# Antibody substitutions at the surface of an mRNA interferase

Target, mRNA interferase: MRRGDLYLVNFEPSTPGEPARTRPAVILTNNIANETLPHLVVAPVTSNVSREYPFDVPLPAGSCGLTESSRVQLNYIRGLNRSRIGRYLGSLTTAQISELDGKLRVHLGLS

Starting antibody Fv, with heavy (HC) and light (LC) chains each numbered sequentially: VH: QVQLVQSGAEVKKPGASVKVSCKASGYTFTDYTMHWVRQAPGQGLEWMGYINPKSGVTKYNEKFKGKATMTSDTSASTAYMELSSLRSDDTAVYYCARSKNDTQEMDYWGQGTTVTVSS VL: DIVMTQSPSTLSASVGDRVTITCKASQSIKWLLAWYQQKPGKAPKLLISDAKNLQSGVPSRFSGSGSGTEFTLTISSLQPDDFATYFCQQYNSPPVTFGQGTKLEIK

Predicted structure:
Amino acid sequence: MRRGDLYLVNFEPSTPGEPARTRPAVILTNNIANETLPHLVVAPVTSNVSREYPFDVPLPAGSCGLTESSRVQLNYIRGLNRSRIGRYLGSLTTAQISELDGKLRVHLGLS
Amino acid sequence: QVQLVQSGAEVKKPGASVKVSCKASGYTFTDYTMHWVRQAPGQGLEWMGYINPKSGVTKYNEKFKGKATMTSDTSASTAYMELSSLRSDDTAVYYCARSKNDTQEMDYWGQGTTVTVSS
Amino acid sequence: DIVMTQSPSTLSASVGDRVTITCKASQSIKWLLAWYQQKPGKAPKLLISDAKNLQSGVPSRFSGSGSGTEFTLTISSLQPDDFATYFCQQYNSPPVTFGQGTKLEIK
Repeated sequence: MRRGDLYLVNFEPSTPGEPARTRPAVILTNNIANETLPHLVVAPVTSNVSREYPFDVPLPAGSCGLTESSRVQLNYIRGLNRSRIGRYLGSLTTAQISELDGKLRVHLGLS
Repeated sequence: QVQLVQSGAEVKKPGASVKVSCKASGYTFTDYTMHWVRQAPGQGLEWMGYINPKSGVTKYNEKFKGKATMTSDTSASTAYMELSSLRSDDTAVYYCARSKNDTQEMDYWGQGTTVTVSS
Repeated sequence: DIVMTQSPSTLSASVGDRVTITCKASQSIKWLLAWYQQKPGKAPKLLISDAKNLQSGVPSRFSGSGSGTEFTLTISSLQPDDFATYFCQQYNSPPVTFGQGTKLEIK
């Protein structure tokens, strides 16, 4: 598992208003942590494009193993045990990672 | 009230083609993936492939590449599967079934279309 | 392709019995398994997704368990409406594959 990879992730159990069920997600934790720690941080991916939030990162249909236009939801980042990580779907491009990093920095109040 | 209604039974000769339709209602057609699954007489279920109606992206089981062609008409909320070069072992019930786009468990199924291939 | 093997192939049982059907995957499918019920002449009906998540409208006597390579469907107290064929399905690895089915018959 590497930062910027997409996997199916099990979000259950969930609280109303949070990501639920098995969904695609992007690995956000650095690669040293991904290799050494039992937990990692992910951002869920949704194909429901009828709602847009300021820090969503768009993913075109056909990219990263996705069949439909999707959005990375940075407002729902979550720490999870690696046992919740399922099938590999694909990886973000360098440009998509750059956009993700910029939006994540602003969302989290970082320089 | 999700409903998938398939076209009627077909009897075909070897070498012919058949196009099965699956009309969706009770939900936004373009928000879900449409699968096709066959069941030969007295046999289990066999996944043939899917189409995403919004993007047009298809995925086929290798066994059915060149045999099956999956299309959709979003204005009619209808999915289609065409089988070409029919043989007697293509005799089966063919189901359409929908799933979410991200995972492939199939929550609603059509009633099935029986295709009989005999000489 | 991932091979899904169900056991038993046929199960005879009486109303009120507790029954268990097993599904084994040829490699790990994590939790990405569904259970279906099919009655003669009808389409399959989704009972359980993600190994243990009961679908809306499915009676609570149905439950699923397992992960990795071995999964079970349990009916805690068999009802007349439950006599059918049951299939498991994996969706971890393309192509999607089904078990061969377990026919649950009235004794």

All structures and binding outcomes here are computed predictions, untested by experiment.

## LC Tyr91→Asn

What happens when an aromatic ring in CDR-L3 gives way to a small amide? Predicted binding is about the same. LC Tyr91 only grazes target Arg87, whereas Asn hydrogen-bonds to it through its backbone. HC Asn52 and Asp102 also gain hydrogen bonds, but HC Gln104 loses its bond to target Arg87. The rearrangement brings no clear benefit, so the starting sequence remains the working design.

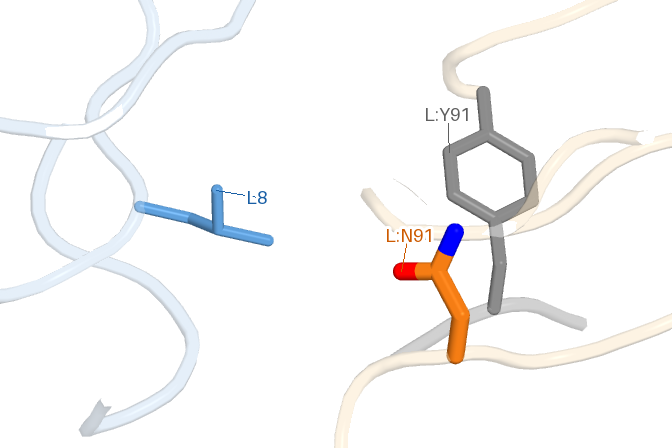
LC Tyr91→Asn near target Leu8, with the old side chain gray, the new one orange and the target blue. Here and below, any dashes link polar atoms that lie close in one sampled model; the text counts only contacts that most of the models share.

## LC Leu32→Ala

Can this CDR-L1 leucine be trimmed to a methyl group? The mutant is predicted to bind far more weakly. Leucine rests against target Leu8 and Thr22, and with alanine the antibody cannot be placed reliably. That hydrophobic contact probably helps seat the loop, and leucine stays.

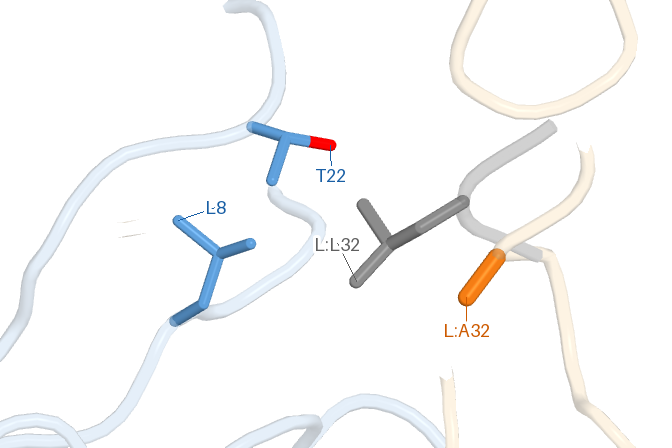
LC Leu32→Ala beside target Leu8 and Thr22.

## HC Asn52→Ser

How does a shorter polar side chain fare in CDR-H2? It is predicted to strengthen binding. Asn hydrogen-bonds to target Thr67 and Glu68, while Ser bonds only to Glu68. That glutamate also loses its salt bridge with HC Lys54 and its hydrogen bond with HC Asn101. These losses do not explain the gain, but the mutant becomes the working design.

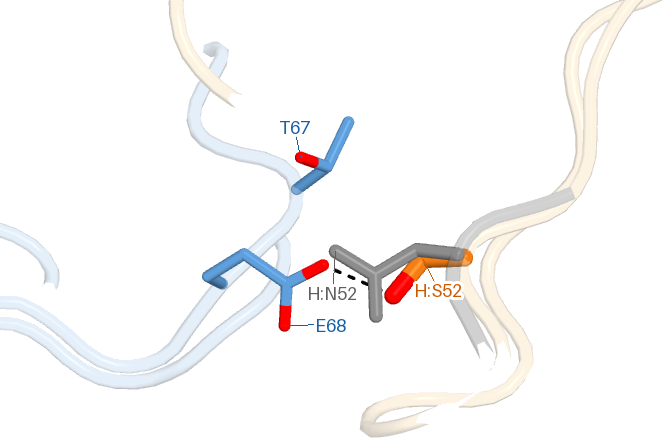
HC Asn52→Ser with target Thr67 and Glu68.

## LC Lys30→Asn

What if a long, positive CDR-L1 residue becomes short and neutral? This mutant is predicted to bind more tightly and is carried forward. Lys hydrogen-bonds to the backbone of target Ile85, whereas Asn merely brushes Ile85, Gly86 and Arg87. The LC Asn92 backbone, however, regains a hydrogen bond to target Arg87, so the smaller residue may help the neighboring loop settle.

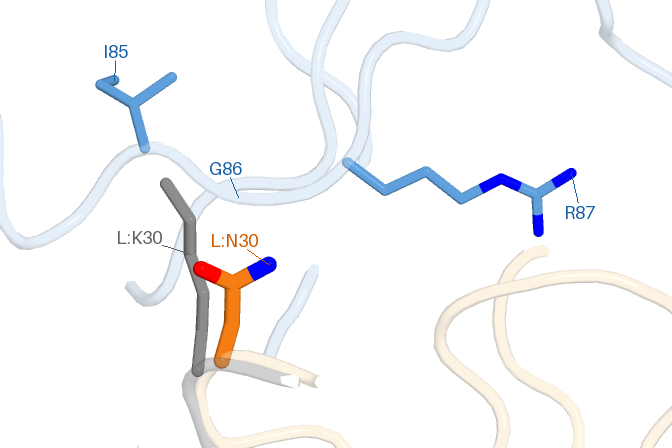
LC Lys30→Asn alongside target Ile85, Gly86 and Arg87.

## HC Ser55→Val

Would a nonpolar branch suit this CDR-H2 position? Valine is predicted to weaken binding, so serine is kept. The hydrogen bond from Ser to the backbone of target Thr67 gives way to glancing contact with Ala61 and Thr67. Valine has no hydroxyl and apparently buries too little surface to compensate.

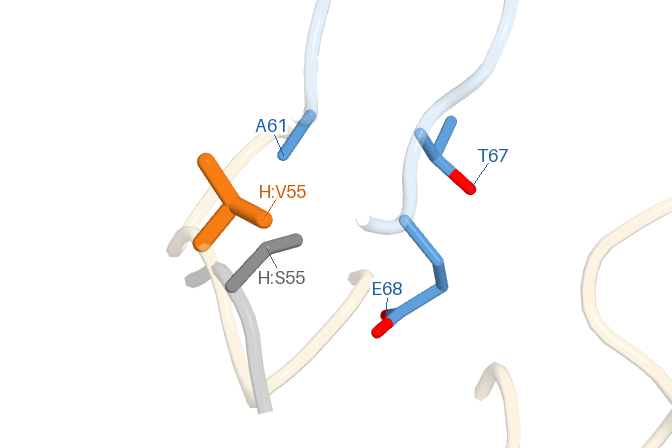
HC Ser55→Val near target Ala61, Thr67 and Glu68.

## HC Lys100→Asp

What does reversing a charge in CDR-H3 do? It leaves predicted binding essentially unchanged. Lys lies against target Arg21, putting like charges together, while Asp makes no lasting contact with the target. Relief from repulsion may be offset by lost packing. The working design keeps lysine.

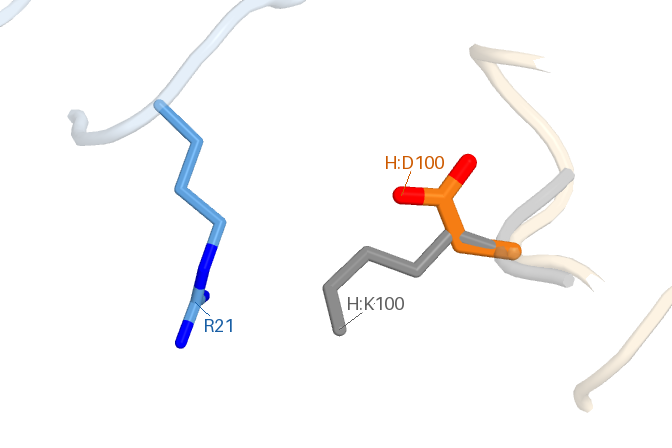
HC Lys100→Asp and target Arg21.

## HC Ser52→Asn / LC Pro94→Arg

What comes of restoring asparagine in CDR-H2 while placing arginine in CDR-L3? The pair is predicted to weaken binding greatly and is dropped. Beforehand, HC Ser52 hydrogen-bonds to target Glu68 and LC Pro94 leans on target Arg87; afterward, no dependable arrangement emerges. Since earlier designs tolerate HC Asn52, repulsion between the arginines is a plausible cause, though this mutant does not isolate it.

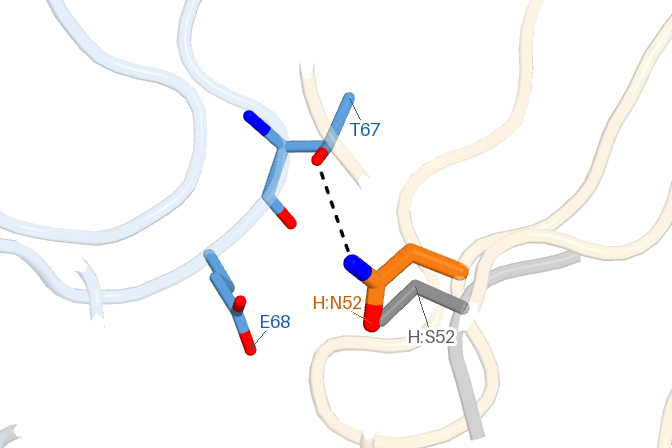
HC Ser52→Asn beside target Thr67 and Glu68.

## HC Gln104→Glu / LC Pro94→Val

How about an acid in CDR-H3 together with valine in CDR-L3? The mutant is predicted to bind more tightly, and both substitutions join the working design. HC Glu104 turns a faint contact with target Arg87 into a salt bridge, while LC Val94 touches that arginine less than proline does.

Nearby, LC Tyr91 replaces LC Asn92 as the backbone partner of target Arg87, LC Asn30 settles against target Gly86, and HC Thr103 leaves target Thr22. Charge pairing is an attractive explanation, but neither substitution can take the credit alone.

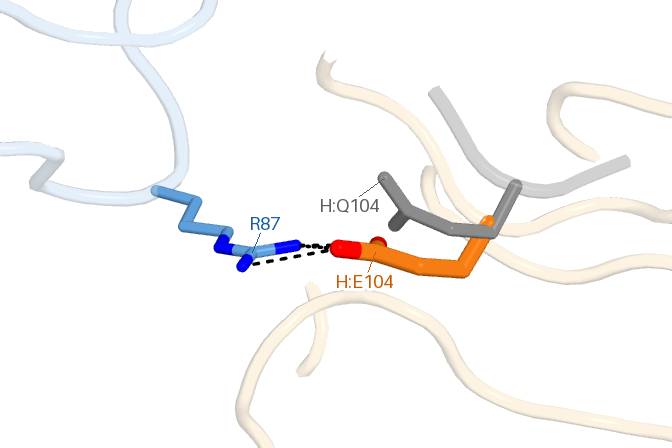
HC Gln104→Glu with target Arg87.

## LC Asp50→Thr / LC Ser93→Leu

What follows when CDR-L2 gives up an acid and CDR-L3 gains a leucine? Binding is predicted to weaken, and neither substitution is kept. LC Asp50 hydrogen-bonds to target Thr22, which its replacement only skims. LC Leu93 loses serine's light contact with target Arg87, and HC Thr103 comes away from target Leu8. The missing hydrogen bond may matter, but the two effects cannot be separated.

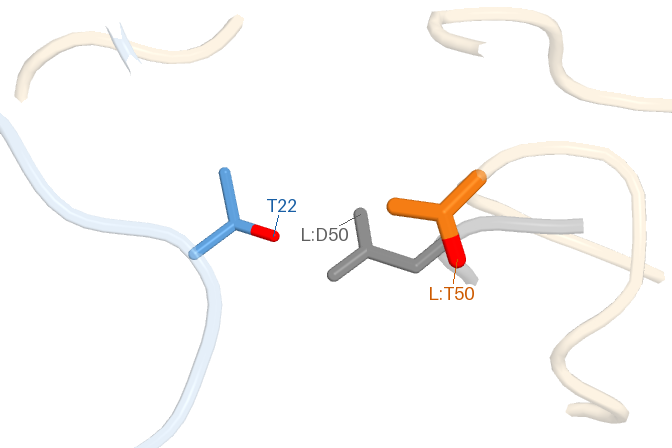
LC Asp50→Thr next to target Thr22.

## HC Glu104→Gly

Can this CDR-H3 position do without a side chain? The glycine mutant is predicted to bind much more weakly. The salt bridge to target Arg87 disappears and HC Thr103 loses target Leu8, although HC Asp102 gains contact with target Leu66. This single substitution supports a role for the charge pair, with added loop flexibility as another possible cost. Glutamate stays.

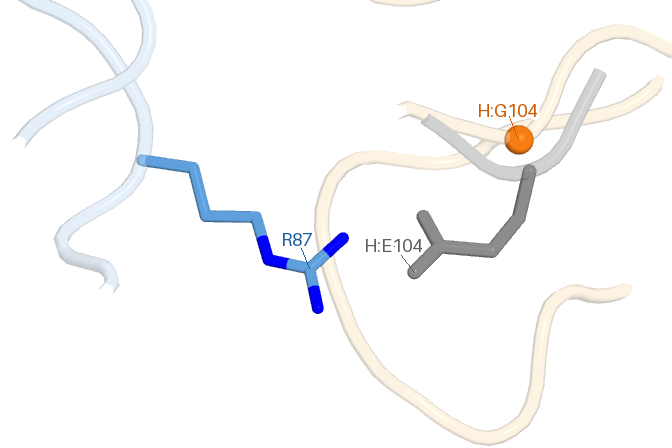
HC Glu104→Gly and target Arg87.

## LC Ser93→Gly

And what does glycine do in CDR-L3? Predicted binding hardly moves. Serine and glycine both make only marginal contact with target Arg87, suggesting that the hydroxyl contributes little. The working design is unchanged.

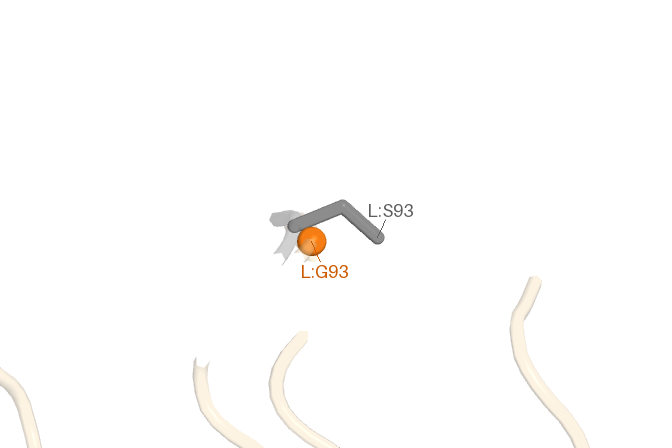
LC Ser93→Gly, with no target residue close enough to be drawn.

## HC Glu104→Asp

Is one acid as good as another in CDR-H3? Aspartate is predicted to weaken binding, though less than glycine does. It keeps the salt bridge with target Arg87, and HC Thr103 even regains contact with target Thr22. The contacts alone do not explain the decline; perhaps a side chain one methylene shorter reaches the arginine with poorer geometry. Glutamate is retained.

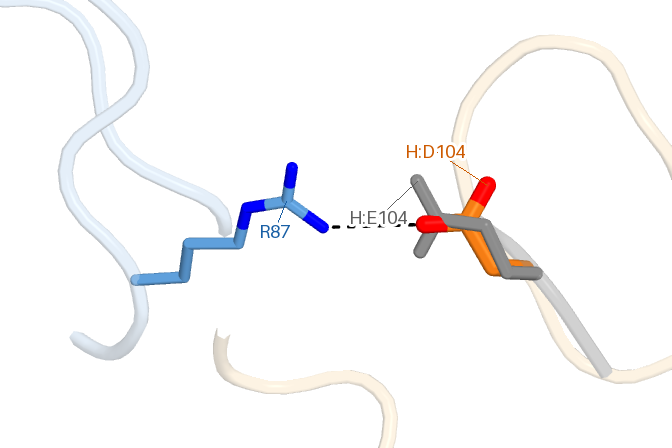
HC Glu104→Asp beside target Arg87.

## LC Leu32→Trp

What if the CDR-L1 leucine grows into a large aromatic residue? Predicted binding is far weaker. Leucine sits against target Leu8, while tryptophan yields no trustworthy model of the complex. Taken with the alanine mutant, this suggests a site that needs filling but has limited room, and leucine remains.

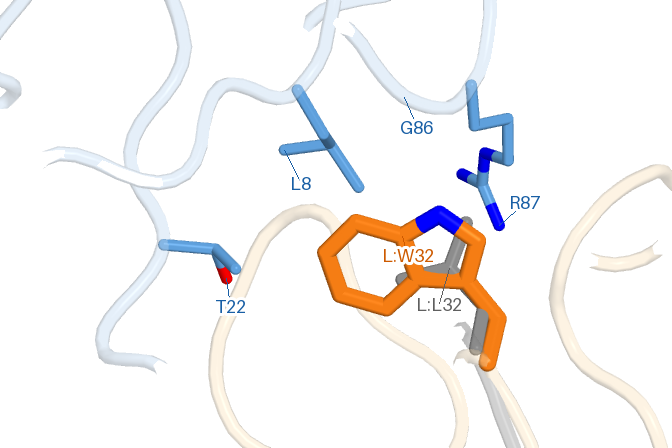
LC Leu32→Trp among target Leu8, Thr22, Gly86 and Arg87.

## LC Trp31→Gln

Could an amide stand in for the neighboring CDR-L1 tryptophan? The substitution is predicted to weaken binding and is set aside. Trp spreads across target Val9, Asn10, Thr22, Arg84, Ile85 and Gly86, and hydrogen-bonds to Thr22. Gln offers only a hydrogen bond to target Asn10, and HC Thr103 loses target Leu8. New packing by LC Leu32 and HC Asp102 apparently cannot replace the broad ring.

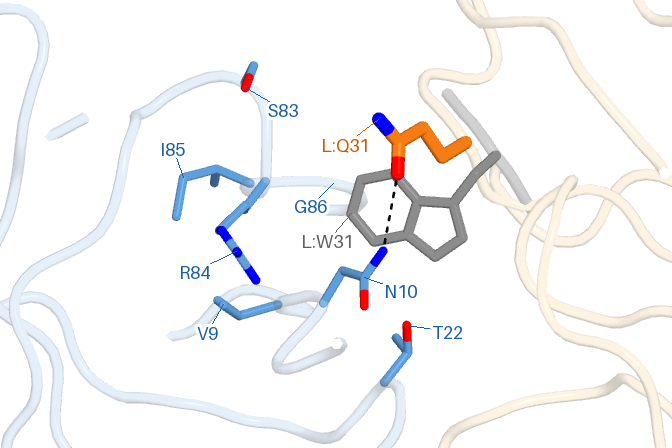
LC Trp31→Gln with target Val9, Asn10, Thr22 and Ser83 through Gly86.

## LC Trp31→Arg

Would arginine, with its flat charged tip, serve at the same position? This mutant is predicted to bind far more weakly. Tryptophan's extensive contacts give way to a complex too uncertain to interpret. A positive charge near target Arg84 could explain why arginine fares worse than neutral glutamine. Tryptophan stays.

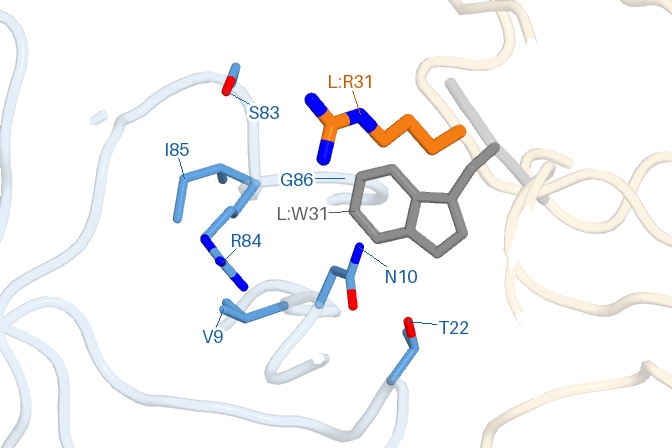
LC Trp31→Arg near target Val9, Asn10, Thr22 and Ser83 through Gly86.

## HC Asp102→Leu

What happens when a CDR-H3 acid becomes a hydrophobic residue of similar shape? Leucine is predicted to weaken binding, so aspartate is kept. Both rest on target Pro24, and leucine adds Leu66, so the contacts do not account for the loss. This site may prefer a polar group.

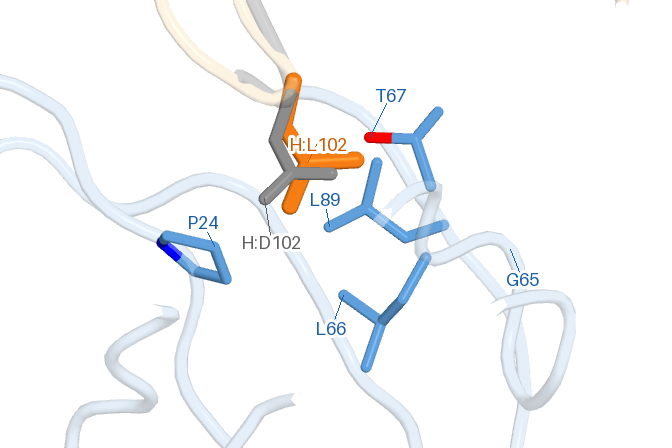
HC Asp102→Leu among target Pro24, Gly65, Leu66, Thr67 and Leu89.

## HC Val57→Ile

Does one extra carbon in CDR-H2 make a difference? The mutant is predicted to bind more tightly and becomes the working design. Valine scarcely reaches target Gly62 and Thr67, whereas isoleucine fits against Ala61 and Thr67. HC Asp102 also gains contact with target Leu66. The longer branch probably closes a small gap.

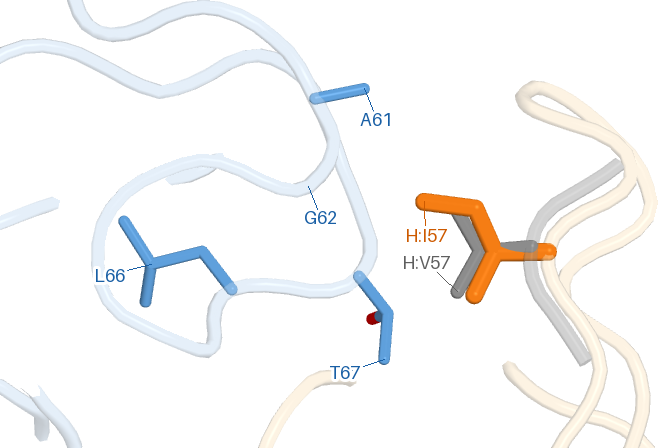
HC Val57→Ile beside target Ala61, Gly62, Leu66 and Thr67.

## The resulting design and what the target favors

The best design overall carries HC Asn52→Ser / HC Val57→Ile / HC Gln104→Glu / LC Lys30→Asn / LC Pro94→Val. Its interface is modelled with confidence, and it is predicted to bind far more tightly than the starting antibody.

Its sequence: VH: QVQLVQSGAEVKKPGASVKVSCKASGYTFTDYTMHWVRQAPGQGLEWMGYISPKSGITKYNEKFKGKATMTSDTSASTAYMELSSLRSDDTAVYYCARSKNDTEEMDYWGQGTTVTVSS VL: DIVMTQSPSTLSASVGDRVTITCKASQSINWLLAWYQQKPGKAPKLLISDAKNLQSGVPSRFSGSGSGTEFTLTISSLQPDDFATYFCQQYNSVPVTFGQGTKLEIK

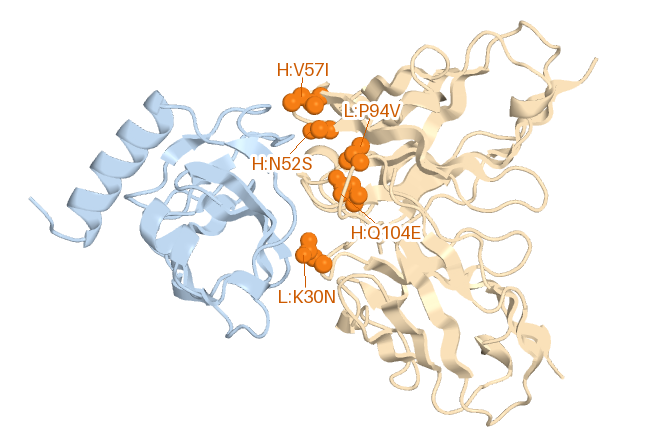
The whole final complex, with the target pale blue, the antibody pale orange and side chains that differ from the start as orange spheres.

So what does this target want from a binder? The predictions favor a broad tryptophan ring at LC 31, over target Val9, Asn10 and Arg84 through Gly86, and a medium-sized leucine at LC 32 against target Leu8. They favor an acid at HC 104 to pair with target Arg87, preferably with glutamate's reach.

Around target Thr67 and Glu68, they favor small hydrogen-bonding serines at HC 52 and 55, isoleucine at HC 57, and aspartate at HC 102, which hydrogen-bonds to Thr67 in the final model. Asparagine is preferred to lysine at LC 30, and the bond from LC Asp50 to target Thr22 is probably worth preserving.

HC 100, LC 91 and LC 93 each tolerate the single substitution tried. The predictions argue against shrinking or enlarging LC Leu32, shortening HC Glu104, making HC 55 or 102 hydrophobic, giving up the ring of LC Trp31, and placing a positive charge at LC 31 or, less certainly, LC 94.